Researcher: The target is an Actinomycetes TIGR02391 family protein, possibly a single domain of it: MNQIRDLEWARKRLECYLEAVRAYDSALHSATGGRFNSELYEAAVKLEPAAKEIMRRVDPAFEDYDLVMSASRKALDSALRSISLIDDAEEFENHLGPVGPQLSASNLHPWVWEVARSLWETEHYRAAVQVAATSINAHLQQWSGRADVSDLDLLQQLLSKESPSSGKPRLRWSADPNSDEYRSMESGLRAYATGVFQCIRNRVTHDVDELTEQEGLERLAAMSLLCHLLESCSLVEEE

The starting design is an 81-residue minibinder: SGIKLKEAIRQSGGDEREMLEQHKRIIQRLAVQFGEAEIDAAELTIEEVIEVLKRFRRKSKSPEVREMIKKMIRNFEKYTQ

Predicted complex (target, then binder):
């Protein structure tokens, strides 16, 4: 379902295919002495490749068939099921809330997902967020060589506006230092990193209440974005 | 083997039977379409069905229909072994 951006188009294409297969099947089974209708067969076959691609993306249980090597019933059933799945998705969106773009947890930044996965899969969402924060800190300590400072203090020193000094490297946004982009990202990344640790990491440390799956995902996604932005920086040391 | 199509249908069930019934209908209607004498495909042996289908393939000018017939021939060849 989530792999199709235009469900109305997909539904229309499946309906055209369904009608073509029905016409072919009805002509073949006519009790009044119908004949094989090559035009109806060709019409269905011409629509079949696109219809099957749609059905493959819509129906998790889709099993391929061959219109000739299988009874026409398999094509009819598959098309009807896919149309029903599209209609149900639209009805659920209208009554249960919209189903928007999906975020794949496996595409979250490796610093976050590699350590959170097992806790996430056992529904320990708060713990998954906690361990992701620990992982971010560990990776930043390793990258910077700063084992003497951690967490928010580490981030604030790495993203400080002060020039690098002995034992105090900096992370700098990879753009022209005289550009508006650099100024915006330097200030914004420092504020974002501070917010992530204050609003997410510190809160899950102090609150004992479990997170919902949605709350957990939102927090992991925010942390993942922070990791991506940090990795876009260059580590700059004293000259 | 020499078994008739009606016997293959009788020995089959479920999806296989529906598929063989569909093949039988296609064969009988193709005979009419090509102006041949009406045939009772159920009374043909599987080998005879294959030869009829080869003749229909030679008569058809439609690539889609020719491919359909080729698939049907392959399907029936399973019953001759």
């Amino acid at each position: 379902m989530n792999q199709i951006r235009d469900l109305e188009w997909a539904r229309k294409r499946l309906e055209c295919y369904l009608e073509a297969v029905r016409a072919y099947d009805s002509a073949l089974h006519s009790a009044t002495g119908g004949r094989f209708n090559s035009e109806l067969y060709e019409a269905a076959v011409k629509l079949e490749p696109a219809a099957k691609e749609i059905m493959r993306r819509v129906d998790p249980a889709f099993e391929d068939y061959d219109l000739v090597m299988s009874a026409s019933r398999k094509a009819l059933d598959s098309a009807l099921r896919s149309i029903s799945l599209i209609d149900d998705a639209e009805e659920f969106e209208n009554h249960l809330g919209p189903v928007g773009p999906q975020l794949s947890a496996s595409n979250l930044h490796p610093w976050v997902w590699e350590v959170a996965r097992s806790l996430w899969e056992t529904e320990h969402y708060r713990a998954a967020v906690q361990v992701a924060a620990t992982s971010i800190n560990a990776h930043l300590q390793q990258w910077s060589g700063r084992a003497d400072v951690s967490d928010l203090d580490l981030l604030q020193q790495l993203l400080s506006k002060e020039s690098p000094s002995s034992g105090k490297p900096r992370l700098r946004w990879s753009a022209d230092p005289n550009s508006d982009e650099y100024r915006s990202m330097e200030s914004g990344l420092r504020a974002y990193a501070t917010g992530v640790f204050q609003c997410i990491r510190n809160r899950v440390t102090h609150d004992v209440d479990e997170l919902t799956e949605q709350e957990g995902l939102e927090r992991l996604a925010a942390m993942s974005l922070l990791c991506h932005l940090l990795e876009s920086c260059s580590l700059v040391e004293e000259e | 083997s020499g078994i008739k199509l009606k016997e293959a249908i009788r020995q089959s069930g479920g999806d296989e039977r529906e598929m063989l019934e569909q093949h039988k209908r296609i064969i009988q209607r193709l005979a009419v379409q090509f102006g041949e004498a009406e045939i009772d495909a159920a009374e043909l042996t599987i080998e005879e069905v294959i030869e009829v289908l080869k003749r229909f393939r030679r008569k058809s000018k439609s690539p889609e229909v020719r491919e359909m017939i080729k698939k049907m021939i392959r399907n029936f060849e399973k019953y001759t072994q």

How does it sit?

Modeller: All structures and changes in binding here are predictions, not measurements. Binder helix 2 lies along the target's Leu28 and the loop carrying Phe36, with acidic residues reaching Arg73. Helix 4 covers the target's Phe36, Tyr41, Val68 and Met69. Each variant is compared with the reference, the best design so far.

Researcher: The binder's Glu18 forms a salt bridge with target Arg73. Does E18W help or hurt?

Modeller: It is predicted to help greatly, and becomes the reference. Tryptophan gives up the bridge and rests on target Ala71. Covering that small nonpolar side chain may outweigh an exposed charge pair, even though binder Gln22 loses some hydrogen bonds.

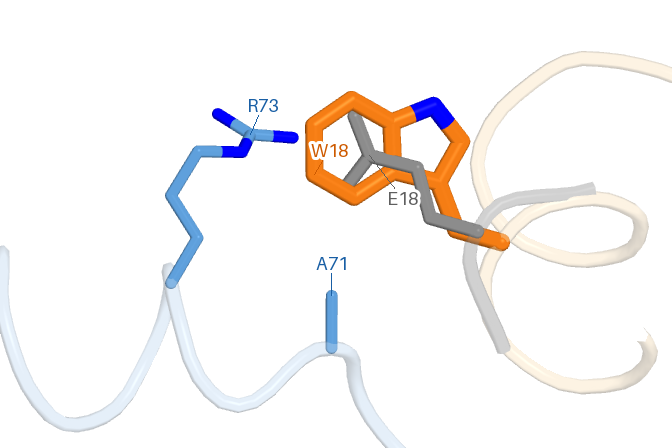
E18W beside target Ala71 and Arg73, with the old side chain gray, the new one orange and target residues blue. Throughout, dashed lines are the polar contacts of just the one model drawn; the text goes by what most predictions agree on, which may be fewer bonds.

Researcher: Binder Gln22 touches target Leu28 and hydrogen-bonds to the Leu67 and Ser72 backbone. Binder Arg29 bonds to the target's Leu28 and Ser30 backbone and lies along Gly33 to Phe36. Can you tell me whether Q22H with R29Q damages the interface?

Modeller: Yes, binding likely suffers badly. His22 touches only target Val68, and Gln29 stays on the loop but lets go of Leu28 and Ser30. Losing those backbone anchors may be the cost, though neither swap is isolated.

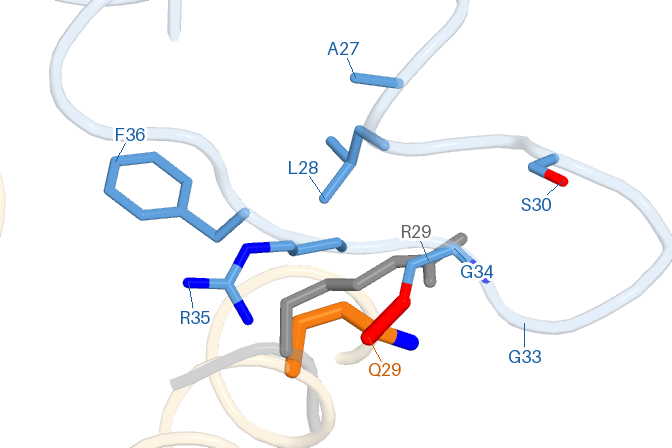
R29Q among target Leu28, Ser30 and Gly33 to Phe36.

Researcher: Binder Asp15 pairs with target Lys74, Met19 touches Met69, Ile26 meets Leu28 and Phe36, and Met68 contacts Phe36, Tyr41 and Val68. How do D15G, M19Q, I26T and M68Q together change affinity?

Modeller: They probably lower it sharply, and no reliable binding arrangement emerges. Three nonpolar side chains turn polar, plausibly a poor match for this greasy surface, while glycine removes a charge and may loosen the helix.

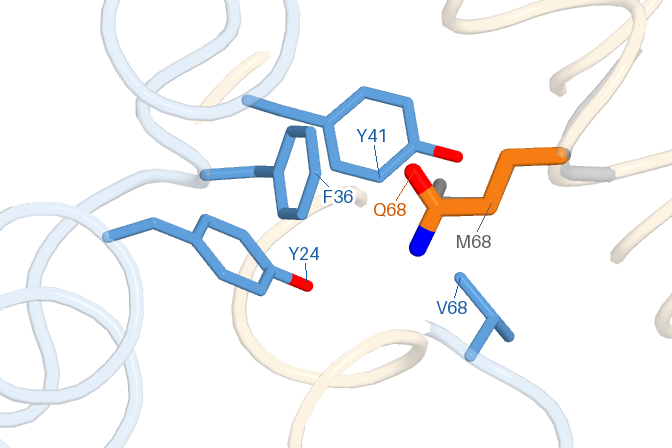
M68Q overlaid on the reference pose, near target Phe36, Tyr41 and Val68.

Researcher: Binder Ile26 and Leu30 both lean on target Phe36, and Ile26 also on Leu28. Is I26V with L30V likely to hurt the interaction?

Modeller: Yes, it likely hurts. Both valines keep those partners, but binder His23 loses target Met69 and binder Met72 loses target Val68. Smaller side chains may fill the interface less snugly.

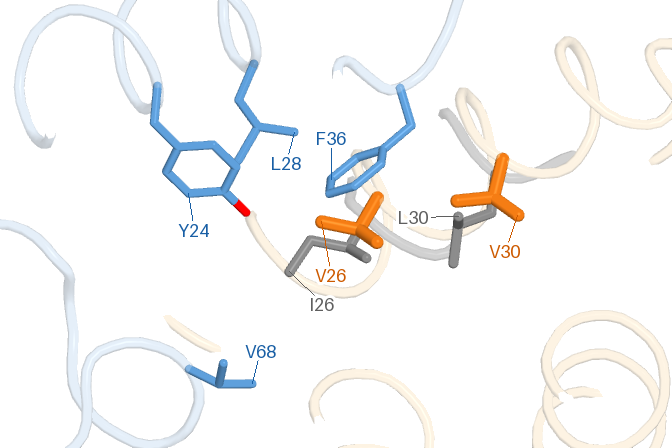
I26V and L30V near target Leu28 and Phe36.

Researcher: Binder His23 touches target Met69, and Arg29 holds the loop around target Gly34. Could H23K with R29Q weaken the interaction?

Modeller: Yes, it likely weakens it a great deal. Lys23 still meets Met69, and Gln29 bonds to the target's Leu28, Gly34 and Phe36 backbone. However, Gln29 misses Ser30, and binder Asp15 loses its bridge to Lys74. With contacts gained elsewhere too, the size of the drop is hard to explain.

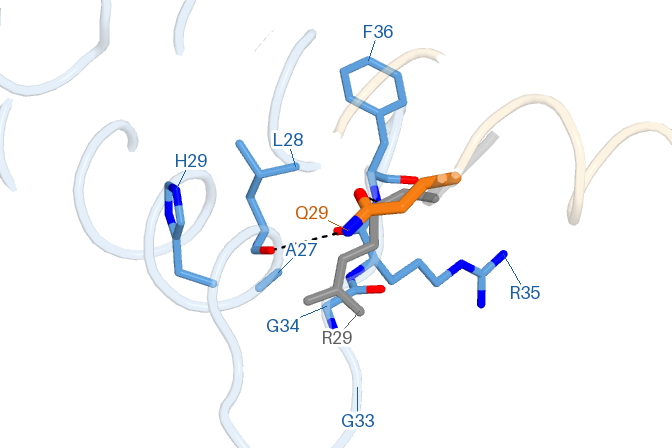
R29Q beside target Leu28, Gly34, Arg35 and Phe36.

Researcher: Binder Arg25 lies against target Leu28 and His29, hydrogen-bonding to the histidine. Predict the consequence of R25K for target engagement.

Modeller: Probably far weaker engagement, with no dependable placement of the binder. Lysine keeps the charge, so arginine's reach and flat guanidinium group are likely what matter here.

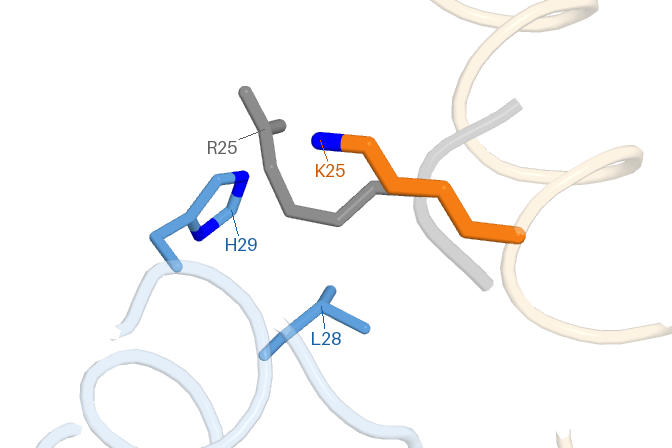
R25K next to target Leu28 and His29.

Researcher: Binder Leu30 touches target Phe36, Val32 touches Gly34 and Arg35, Glu64 meets Tyr41 and the like-charged Glu42, and Asn75 touches Met69. Do L30A, V32N, E64K and N75H together help or hurt?

Modeller: They are predicted to hurt severely, leaving the binder's position uncertain. Lysine might have suited target Glu42, but any benefit could be swamped by reduced nonpolar cover on the Phe36 loop. No single swap can be blamed.

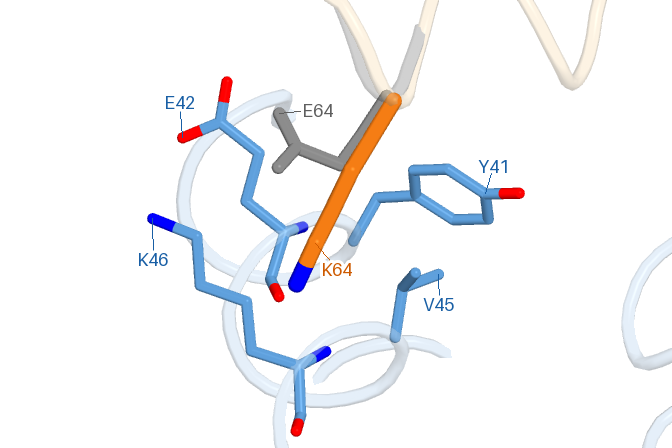
E64K overlaid on the reference pose, near target Tyr41, Glu42, Val45 and Lys46.

Researcher: Binder Val32 sits on target Gly34 and Arg35, Ser62 hydrogen-bonds to Glu42, Met68 contacts Phe36, Tyr41 and Val68, and Lys71 pairs with Asp66. Would V32D, S62H, M68V and K71H together damage the interface?

Modeller: Yes, binding likely suffers heavily, and the complex cannot be modelled with confidence. Valine may be too short to span methionine's three partners, and a mostly neutral histidine would poorly replace lysine's charge.

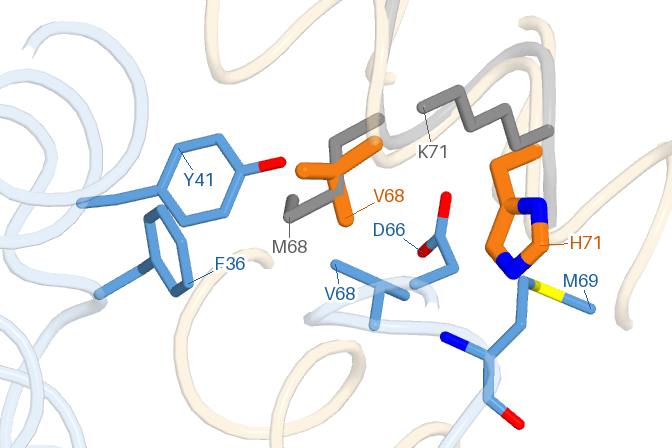
M68V and K71H overlaid on the reference pose, near target Phe36, Tyr41, Asp66 and Val68.

Researcher: Binder Gln22 meets target Leu28 and the backbone at Leu67 and Ser72, while binder Ser62 bonds to target Glu42. How does Q22R with S62A change affinity?

Modeller: It probably lowers it steeply, and no convincing bound arrangement appears. Arginine may be too long for this recess, and alanine has no hydroxyl to offer Glu42. Either could be responsible.

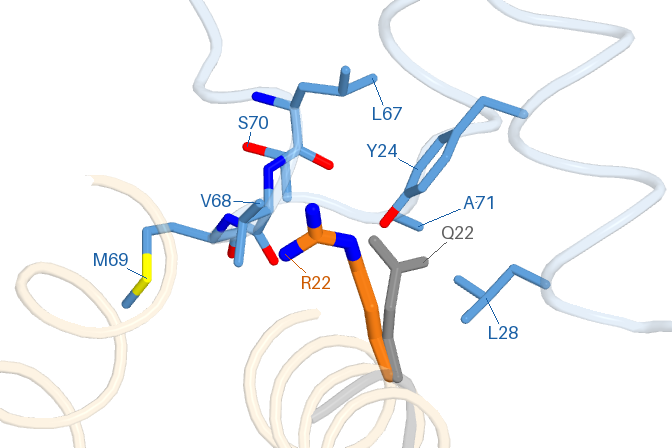
Q22R overlaid on the reference pose, near target Leu28 and Leu67 to Ala71.

Researcher: Binder Trp18 touches target Ala71, Gln33 touches Arg35, Glu64 meets Tyr41 and Glu42, and Val65 meets Phe36 and Ser38. Are W18Y, Q33S, E64Q and V65A together likely to hurt?

Modeller: Yes, they likely hurt a lot. Tyr18 reaches target Ala71 and Arg73, Ser33 bonds to the Phe36 backbone, and Gln64 keeps its partners without the repulsion. Ala65 makes no lasting contact, though, and binder Gln22 loses its bond to target Leu67. Those losses may outweigh the gains.

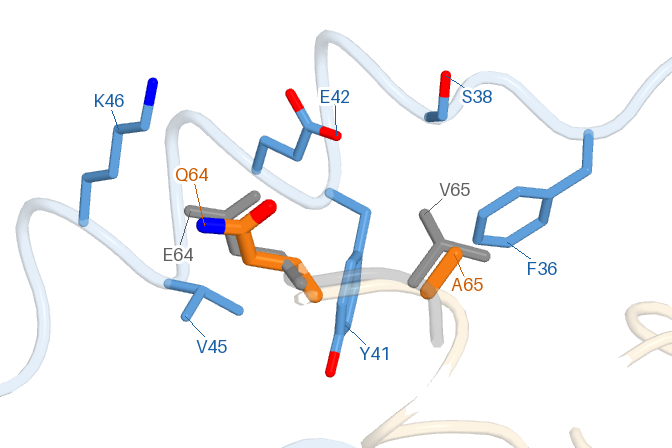
E64Q and V65A near target Phe36, Ser38, Tyr41 and Glu42.

Researcher: Binder Gln22 and Arg29 both touch target Leu28 and bond to target backbone, Gln33 touches Arg35, and Glu64 sits by Tyr41 and Glu42. Could Q22H, R29Q, Q33N and E64L together weaken the interaction?

Modeller: Unlikely; they should strengthen it, and this becomes the reference. His22 and Gln29 both contact target Leu28, and Asn33 adds a hydrogen bond to the Phe36 backbone. Leu64 lies against target Glu42, Val45 and Lys46, replacing repulsion with nonpolar contact. Q22H with R29Q fared poorly as a pair, so Q33N, E64L or both apparently make the difference.

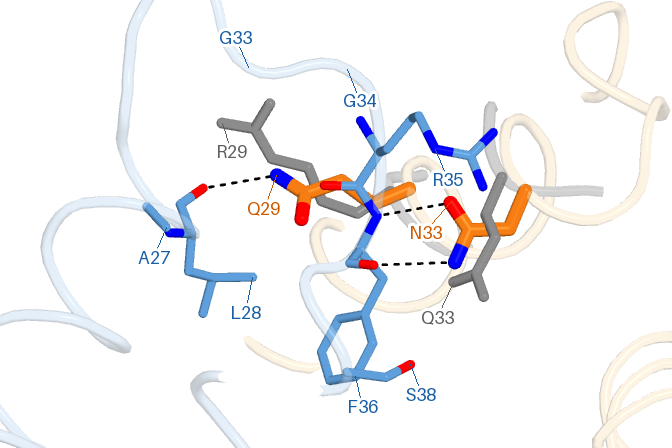
R29Q and Q33N along target Leu28, Gly34, Arg35 and Phe36.

Researcher: Binder Leu30 rests on target Phe36. Binder Asn33 touches Arg35 and Phe36, bonding to the latter's backbone. Predict the consequence of L30Q with N33T for engagement.

Modeller: Probably much weaker engagement. Gln30 stays on Phe36, but Thr33 only grazes it and loses the hydrogen bond, and binder Val32 leaves target Arg35. The loop seems less firmly held, and glutamine may suit the aromatic ring less than leucine does.

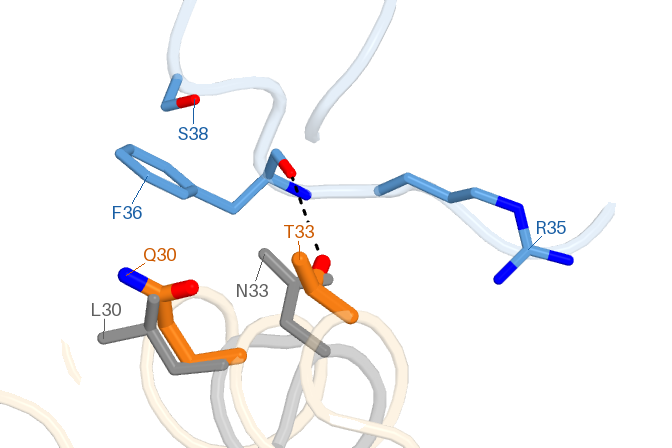
N33T and L30Q near target Arg35, Phe36 and Ser38.

Researcher: Binder Trp18 rests on target Ala71, while binder Lys24 has no consistent target partner. Does W18E with K24L help or hurt?

Modeller: The pair is predicted to help, and becomes the reference. Glu18 restores the bridge to target Arg73, and binder Gln29 gains a backbone hydrogen bond with Phe36. Leu24 makes no lasting contact, so any contribution is presumably indirect. Tryptophan helped earlier, but binder His22 now covers target Ala71, perhaps making it dispensable. Neither swap is isolated.

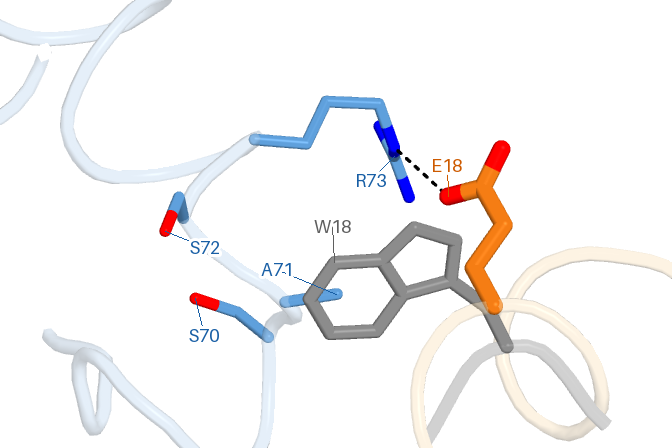
W18E beside target Ala71 and Arg73.

Researcher: Binder His22 hydrogen-bonds to target Tyr24 and nestles among Tyr24, Leu28, Val68 and Ala71. Binder Leu64 touches target Glu42, Val45 and Lys46, while binder Ala42 and Arg74 have no regular partners. Would H22Q, A42S, L64E and R74E together damage the interface?

Modeller: Yes, binding likely suffers greatly. Gln22 still bonds to target Tyr24 but fills less of the recess. Glu64 loses target Val45 and brings negative charge back beside Glu42. Both are plausible causes, though the other swaps could act indirectly.

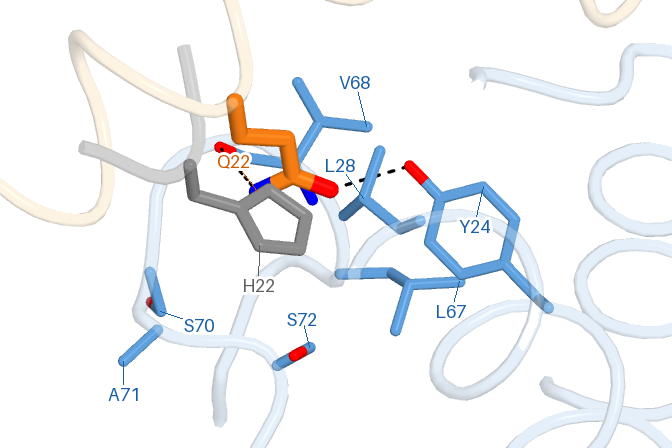
H22Q among target Tyr24, Leu28, Val68 and Ala71.

Researcher: Binder Gln29 bonds to the target's Ala27, Leu28 and Phe36 backbone and lines the loop, and binder Leu30 touches Phe36. How does Q29N with L30Q change affinity?

Modeller: It probably lowers it. Asn29 keeps the Leu28 bond but loses the others, and Gln30 remains on Phe36. Binder His22 also slips off target Leu28, Val68 and Ala71. Shorter reach at 29 or polarity at 30 may unsettle the helix.

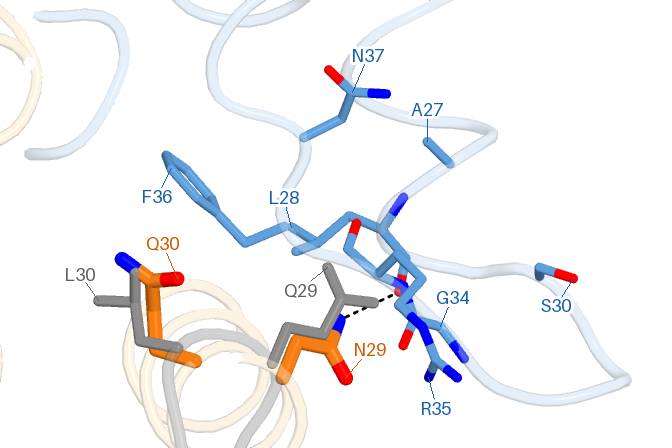
Q29N and L30Q near target Ala27, Leu28 and Phe36.

Researcher: Binder Glu18 pairs with target Arg73, Arg25 touches Leu28 and His29, Ile26 meets Leu28, Phe36 and Val68, and Leu30 touches Phe36. Are E18I, R25F, I26W and L30I together likely to hurt?

Modeller: Yes, they likely hurt badly, with no trustworthy placement on the target. Tryptophan may overcrowd the space that isoleucine fits, and both the Glu18 charge and the Arg25 guanidinium disappear. Their separate effects are unknown.

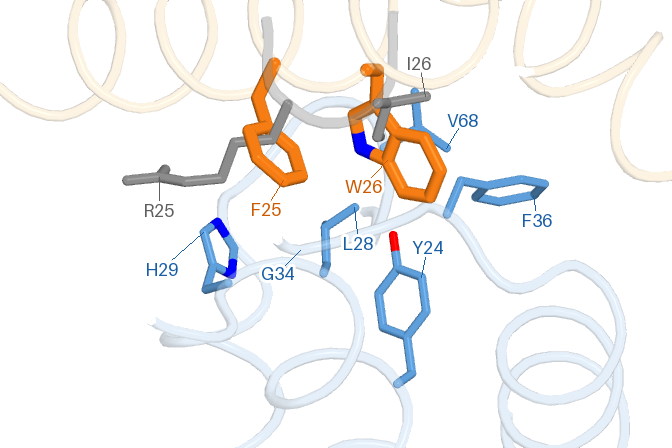
I26W and R25F near target Leu28, His29, Phe36 and Val68.

Researcher: Which design comes out best, and what does this target want?

Modeller: The best carries Q22H, K24L, R29Q, Q33N and E64L, and is predicted to bind far better than the start, with a confidently modelled interface: SGIKLKEAIRQSGGDEREMLEHHLRIIQQLAVNFGEAEIDAAELTIEEVIEVLKRFRRKSKSPLVREMIKKMIRNFEKYTQ

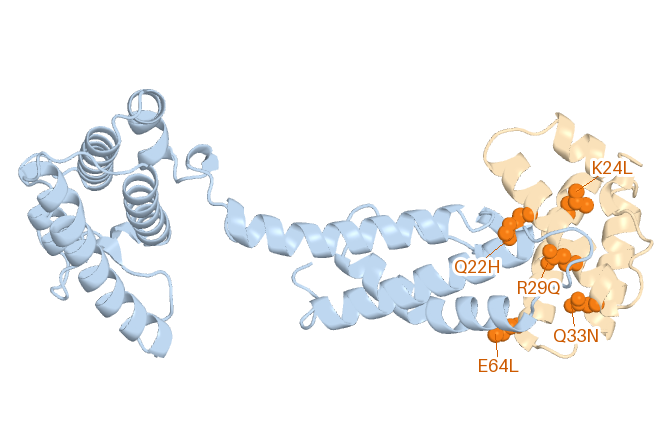
The whole final complex, with the target pale blue, the binder pale orange and side chains that differ from the start as orange spheres.

The predictions favor well-fitted nonpolar side chains, the binder's Ile26, Leu30 and Met68, around target Phe36, with binder His22 in the recess by Tyr24 and Ala71. They favor arginine at binder position 25 against target His29, and amides at 29 and 33 bonding to target backbone. His22 and Gln29 succeed only alongside Asn33 and Leu64, the leucine lying by target Val45.

At the edges, the best design keeps binder Asp15 and Glu18 against target Arg73, Ser62 against Glu42 and Lys71 against Asp66, although tryptophan at 18 also works in the starting context.

The predictions disfavor lysine at binder position 25. Less certainly, because those swaps come in groups, they disfavor shrinking the nonpolar residues or making them polar, oversized side chains at 22 or 26, and negative charge at 64 beside the target's Glu42.